# Substitutions in a minibinder against a Bacillota methyltransferase

Target, a methyltransferase from Bacillota: MAHPALFPVQLAERLVRIFSRPGETVLDPFCGTGTALVAAQRLGRRAVGLDISAEYLALAEKRLREEGAEGYRLLLADARQLGEMLKETVGFCVTSPPYWDILNQKRTADKRERRHYGNLDEDLGLIGDYQEFLDTLVSVFRSVYGLLRPRAYCCIIVMDLRKKDCFFPLHMDLAGALKAEGFTLDDLIIWDRRREYNRLRPLGYPHVFRVNRVHEYLLIFQKR

Starting binder: MEEISRKEISKEEYEKLAQKYFGNPPLKLGQVIIGSNDYSVTILQLEYDEKTDKYFAKLFIFR

Predicted structure:
């Protein structure tokens, strides 16, 4: 399962209700199996979802059909193509982008890009992979910015990443990068998932001084 | 995904389909789910070939 929805439909419903109006289009450029689209449809908003996986979109289609939804479109596309493909005014964007590994796997399947092996080479490769991942997200949300009506919101649900000894503060880096693209960071909400994840505990003590991660960030951007 | 048909269509029909599914004619490729049954989904692909100045609608089945 390369791109599961990582947030409950109830969270998506709350965000859609707060940040959009009935009849507006809600966009999810990484829609997976369609949780945000189901939420939008239940609340009388139109919905557009993109995903590169025909498998996930088939599941989303089945789910939306079973909901009796009729105001949605499922586009089979790489999210980087969003601005070339969709020419509709969007009232709200809500999404949880795929994790770095998932995005790199699809690119690796299309291209052979990994050149770095060994400890130091692995660290430099991870940094480069993270930068490429961040650049890809920025390109997608640049397109989202262009589609949003003035004053509309974009909610991005992310978790900070750790690979080996490297910590990548995605929420900080993405917030900074999207401010450079014209977004205003309007709010930051910390989603405490301890009831859905294991409690905070040491990992690898006494050989490694680290705890597990039990929270996610809701980055609330606005096109002012 | 299995391609099941490919038809040359008029510019007018291309623009009508693109407006319906994408909100405006796409200048390149576009794929959208247009239907499903218990076993499969049907995918419409719209494309424009600049070399021949021709427009196409392709259908795919994904099971």
């Amino acid at each position: 399962m390369a791109h599961p929805a990582l947030f409950p439909v109830q969270l998506a419903e709350r965000l859609v209700r707060i940040f959009s109006r009935p009849g507006e289009t809600v966009l999810d450029p990484f829609c997976g199996t369609g949780t945000a689209l189901v939420a939008a449809q239940r609340l009388g908003r139109r919905a557009v979802g993109l995903d590169i996986s025909a498998e996930y979109l088939a599941l989303a289609e089945k789910r939306l059909r079973e909901e009796g939804a009729e105001g949605y479109r499922l586009l089979l596309a790489d999210a980087r193509q969003l601005g070339e493909m969709l020419k509709e005014t969007v009232g709200f964007c809500v999404t949880s982008p795929p994790y770095w590994d998932i995005l790199n796997q699809k690119r690796t399947a299309d291209k052979r890009e990994r050149r770095h092996y060994g400890n130091l080479d692995e660290d430099l490769g991870l940094i480069g992979d993270y930068q490429e991942f961040l650049d890809t997200l920025v390109s997608v949300f640049r397109s989202v910015y262009g589609l949003l009506r003035p004053r509309a919101y974009c909610c991005i649900i992310v978790m900070d990443l750790r690979k080996k000894d490297c910590f990548f503060p995605l929420h900080m880096d993405l917030a900074g990068a999207l401010k450079a693209e014209g977004f205003t960071l309007d709010d930051l909400i910390i989603w405490d998932r301890r009831r859905e994840y294991n409690r905070l505990r040491p990992l690898g003590y006494p050989h490694v001084f680290r705890v597990n991660r039990v929270h996610e960030y809701l980055l609330i951007f606005q096109k002012r | 995904m299995e391609e099941i048909s490919r038809k040359e269509i008029s510019k007018e029909e291309y623009e009508k389909l693109a407006q319906k599914y994408f909100g405006n004619p796409p200048l390149k490729l576009g794929q959208v789910i247009i239907g499903s049954n218990d076993y499969s989904v049907t995918i419409l692909q719209l494309e424009y070939d600049e070399k021949t100045d021709k427009y196409f609608a392709k259908l795919f089945i994904f099971r």

All structures and binding effects described here were computed and should not be taken as experimental findings.

## F22W/V41W

In the starting binder, the initial reference, F22 packed against target L75 and M85 and shared a backbone hydrogen bond with K87, while V41 lay against target A58 and E61. F22W/V41W was a large predicted loss for binding. No reliable complex emerged, perhaps because one or both sites lacked room for an indole ring.

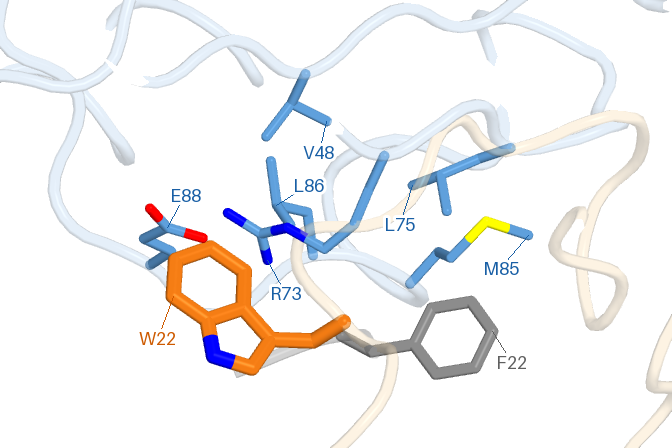
F22W overlaid on the reference pose near target L75 and M85, with the old side chain gray, the new one orange and target residues blue. These views use one predicted model apiece and draw its polar contacts as dashes; the description keeps to bonds found in a majority of the models.

## F22L/K28Y

This candidate replaced the F22 ring on target L75 and M85, along with K28, a loop residue without stable target contacts. It was expected to bind far less avidly than the reference. Its placement was uncertain. Leucine may have covered the hydrophobic patch less well, although K28Y could also have contributed.

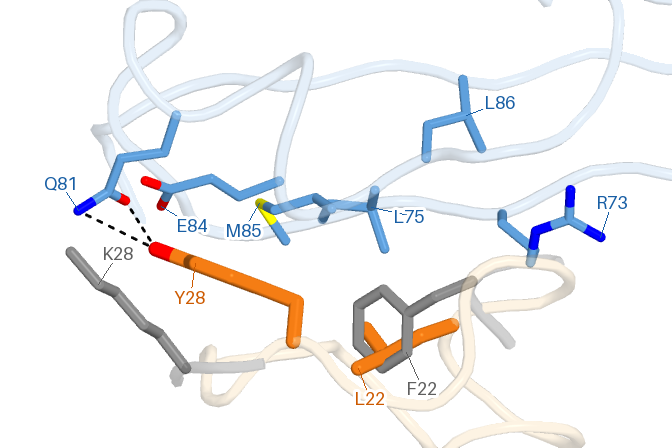
F22L/K28Y with target R73, L75, M85 and nearby residues.

## Y21L/L29A/I33V

Binder Y21 grazed target R73 and L75, and L29 grazed M85. I33, in the second strand, packed against target L57, E61 and L74 and paired with the L74 backbone. With these substitutions, the binder was predicted to hold the target much more loosely. No dependable pose was found; shrinking all three side chains may have removed too much packing.

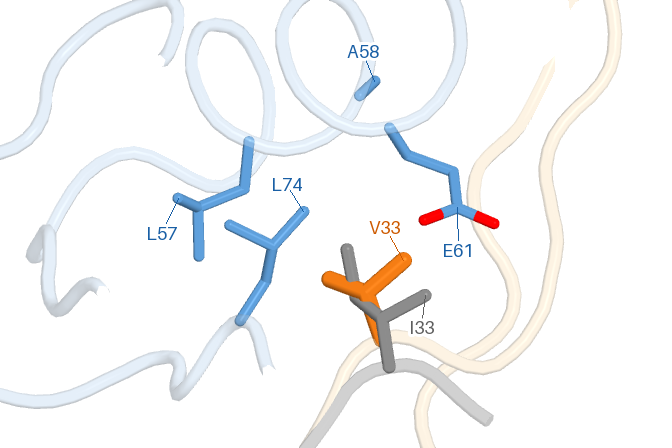
I33V with target L57, A58, E61 and L74.

## I33V/V41I

Binder I33 and V41, on neighboring strands, both contacted the target helix at E61. With I33V/V41I, predicted affinity rose, and this candidate became the reference. Both positions kept their partners, and binder L27 gained packing against target M85, although the N37 hydrogen bond and D38 salt bridge to target R65 were lost. Moving a methylene's worth of bulk between the strands may have improved the fit while preserving the β-branching that suits a sheet.

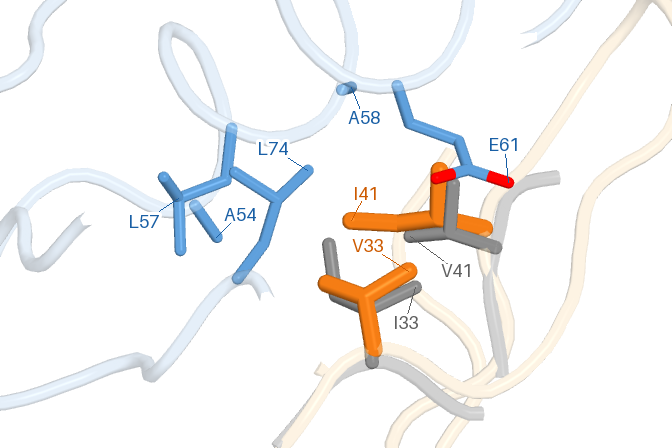
I33V/V41I with target L57, A58, E61 and L74.

## L27A/G35R/F62Y

Binder L27 rested on target M85, G35 lay at the edge of E61, and F62, in the last strand, covered A54 and E55. Taken together, the substitutions appeared to disfavor binding in the model. Y62 additionally reached target A58 and binder N24 gained a backbone hydrogen bond with K87, but R35 only brushed E61, and A27 only brushed E84 and M85. Lost leucine packing plausibly outweighed the additions.

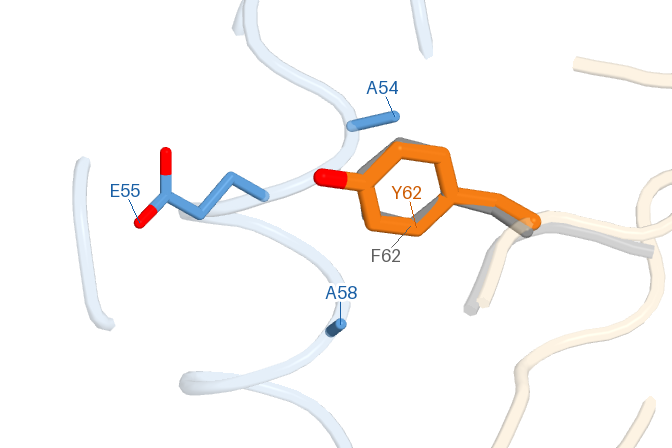
F62Y with target A54, E55 and A58.

## Y21V/I41G

In the reference, helical Y21 made a hydrogen bond involving the backbone with target R73, and I41 packed against target A58 and E61. Y21V/I41G was predicted to render the binder far less potent at binding. The complex could not be modelled with confidence. Glycine probably left a gap against the target helix and loosened the strand, and valine is a poor helix former.

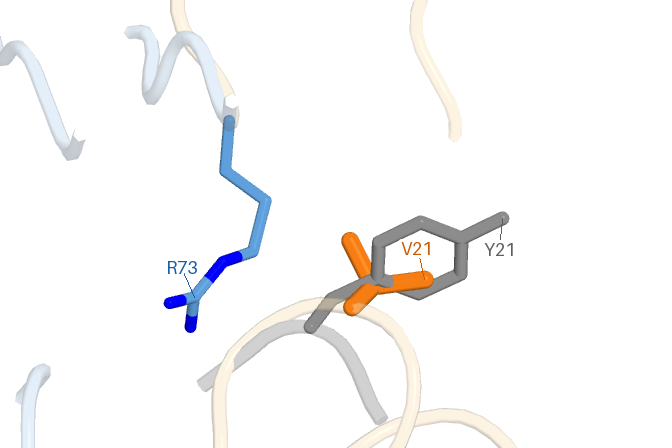
Y21V overlaid on the reference pose beside target R73.

## M1W/Y21K/N37W

Binder M1 lay against target L76, Y21 was hydrogen-bonded to R73, and N37 made marginal contact with R65. M1W/Y21K/N37W was a large computed loss for binding. Without a trustworthy pose the cause remained open, but lysine may have been repelled by target R73, or the tryptophans may have crowded the interface.

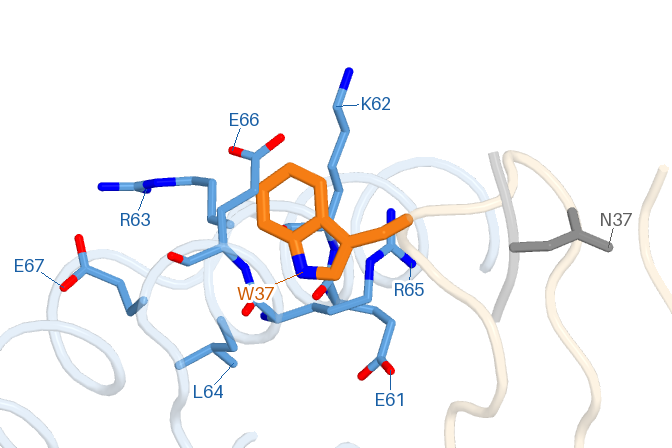
N37W overlaid on the reference pose near target E61, R65 and their neighbors.

## K20Y/N24E/Q31W

Binder K20 grazed target R73, N24 leaned on K87, and Q31 both packed against L76 and paired with its backbone. The substituted binder was expected to bind much less avidly than the reference. No convincing arrangement was obtained. Tryptophan might have obstructed strand pairing, or glutamate might have been unfavorable near target E84.

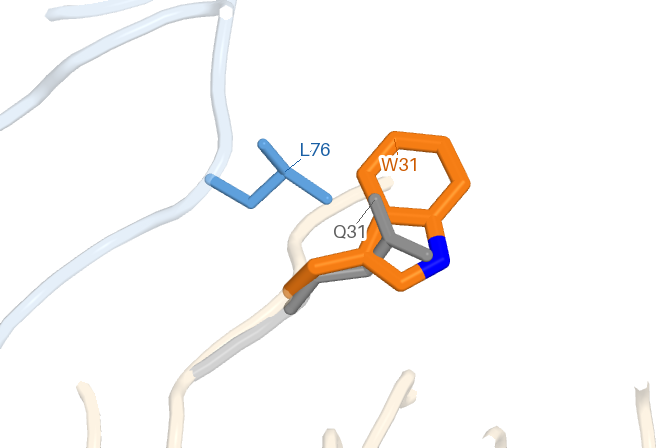
Q31W beside target L76.

## F22Q/N37E/I43M

Binder F22 covered target L75 and M85, whereas N37 and I43 only skimmed R65 and L76, respectively. This candidate was modelled as a far looser binder. Its position was unresolved, and a polar glutamine would probably suit the hydrophobic patch poorly. Every F22 replacement had fared badly, though always alongside other substitutions.

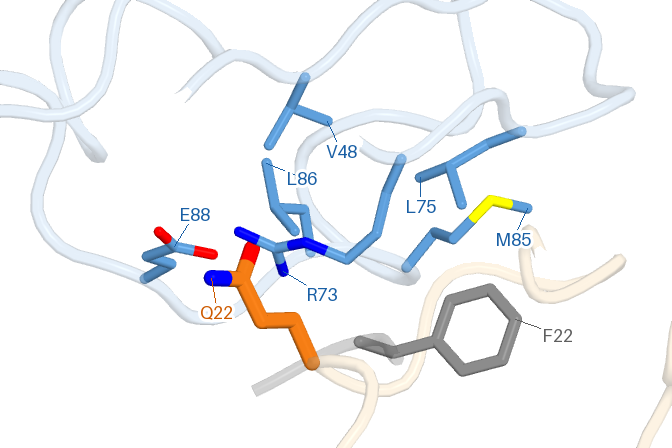
F22Q overlaid on the reference pose near target R73, L75 and M85.

## S5D/P26G/F62H

Binder S5, in the first strand, and P26, in a loop, had no persistent target contacts; F62 packed against target A54 and E55. With S5D/P26G/F62H, predicted affinity rose sharply, and this candidate became the reference. D5 and G26 likewise made no steady contact, and H62 packed only on A54, but binder N24 gained hydrogen bonds to the backbone of target E84 and M85. Glycine may have let the loop settle closer, and histidine may have suited the acidic surroundings of E55. No substitution was tested alone.

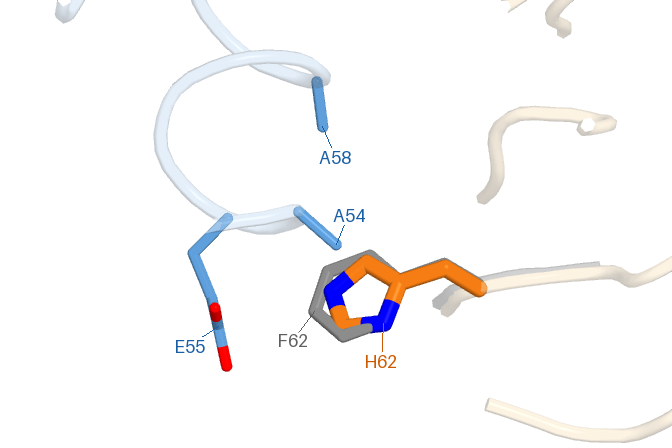
F62H with target A54, E55 and A58.

## Q31S/V33T

Binder Q31 and V33 paired with the target backbone at L76 and L74, with Q31 also packing on L76 and V33 on L57, E61 and L74. In combination, Q31S/V33T appeared strongly to disfavor binding in the prediction. The backbone pairing survived, but the pose shifted and S31 no longer packed on L76. T33 formed a hydrogen bond to target E61, while binder S36 lost its own. Reduced nonpolar contact and a hydroxyl beside the target leucines were plausible costs.

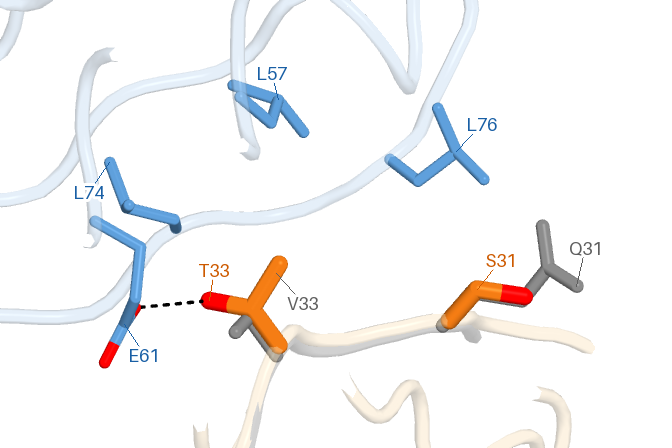
Q31S/V33T with target L57, E61, L74 and L76.

## L27I/Q31D

Binder L27 contacted target M85, and Q31 lay along L76. According to the model, L27I/Q31D made the binder much less potent at binding. No credible pose remained. Aspartate is short, charged and a weak strand former, so it probably matched L76 badly, although altered branching at position 27 may also have mattered.

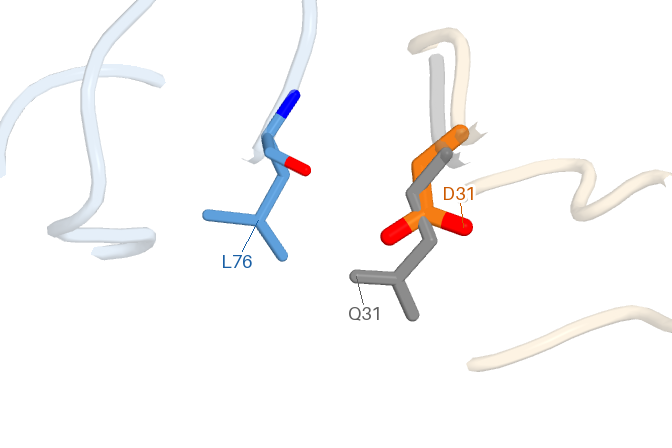
Q31D overlaid on the reference pose beside target L76.

## V32Y/I43L

Binder V32 sat against target L75, and I43, in the third strand, lightly touched L76. V32Y/I43L was a substantial predicted loss for binding. Y32 still packed on L75 and L43 now packed on L76, but binder M1 lost its L76 contact and S36 its hydrogen bond to target E61. The new side chains may have disturbed neighboring contacts, though these changes did not clearly explain so large an effect.

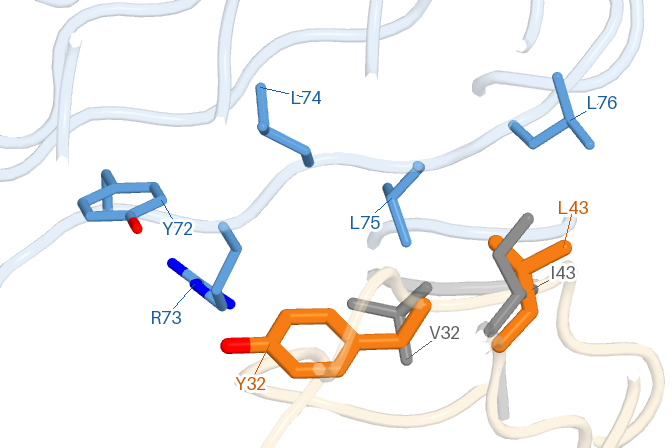
V32Y/I43L with target residues Y72 through L76.

## M1L/K20M/Q31L

Binder M1 and Q31 both packed against target L76, and K20 grazed R73. With M1L/K20M/Q31L, the binder was expected to bind about as avidly as the reference, which was retained. All three positions kept their contacts. Together with the serine, aspartate and tryptophan candidates, this suggested that position 31 needed a medium-sized side chain able to cover L76, with the amide dispensable.

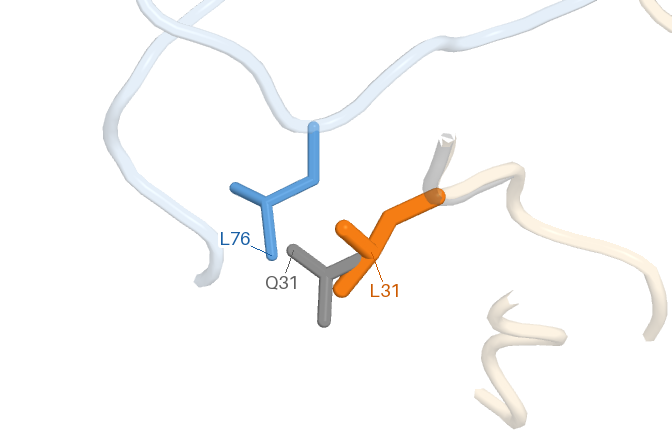
Q31L beside target L76.

## V33N/G35T

Binder V33 nestled among target L57, E61 and L74, while G35 made only glancing contact with E61. V33N/G35T was predicted to bind far more loosely. The model gave no firm placement. As with threonine, a polar group at position 33 may have been costly beside the leucines, and a side chain at position 35 may have crowded the helix.

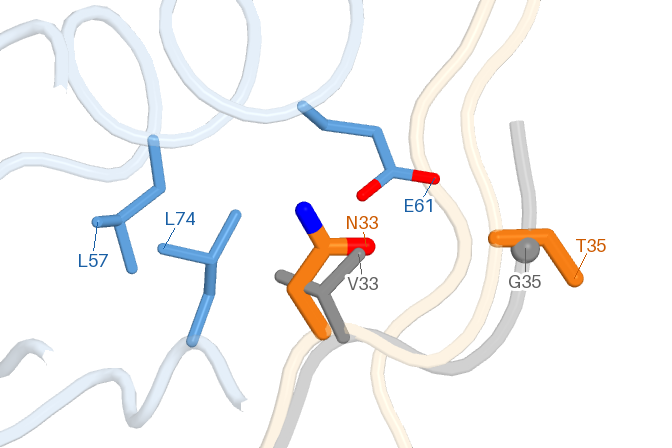
V33N/G35T overlaid on the reference pose near target L57, E61 and L74.

## Final design and target preferences

The best design combined I33V/V41I with S5D/P26G/F62H. It was predicted to bind far better than the starting binder, with a confidently modelled interface.

Final binder: MEEIDRKEISKEEYEKLAQKYFGNPGLKLGQVVIGSNDYSITILQLEYDEKTDKYFAKLFIHR

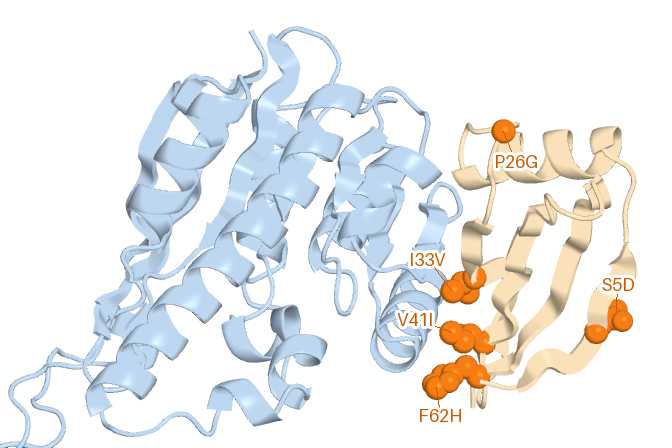
The final complex, with the target pale blue, the binder pale orange and side chains differing from the start as orange spheres.

The predictions favored a binder strand paired through positions 31 and 33 with target L76 and L74, carrying glutamine or leucine at 31 and compact hydrophobic residues at 32 and 33. Against the target helix at L57, A58 and E61, they favored V33 together with I41, flanked by H62 on target A54 and S36 hydrogen-bonded to target E61 and R65. Across the interface, the preferred binder kept F22 on target L75 and M85, L27 on M85, Y21 beside R73, and methionine or leucine at position 1 on L76. Its N24, in a loop containing G26, reached the backbone of target E84 and M85.

The predictions disfavored candidates with polar residues at binder positions 22 or 33, short polar residues at 31, large aromatics at 31, 32 or 41, truncation at 27 or 41, or replacement of Y21. The salt bridge to target R65 appeared dispensable. Because every candidate carried several substitutions, these preferences for individual positions remained inferences.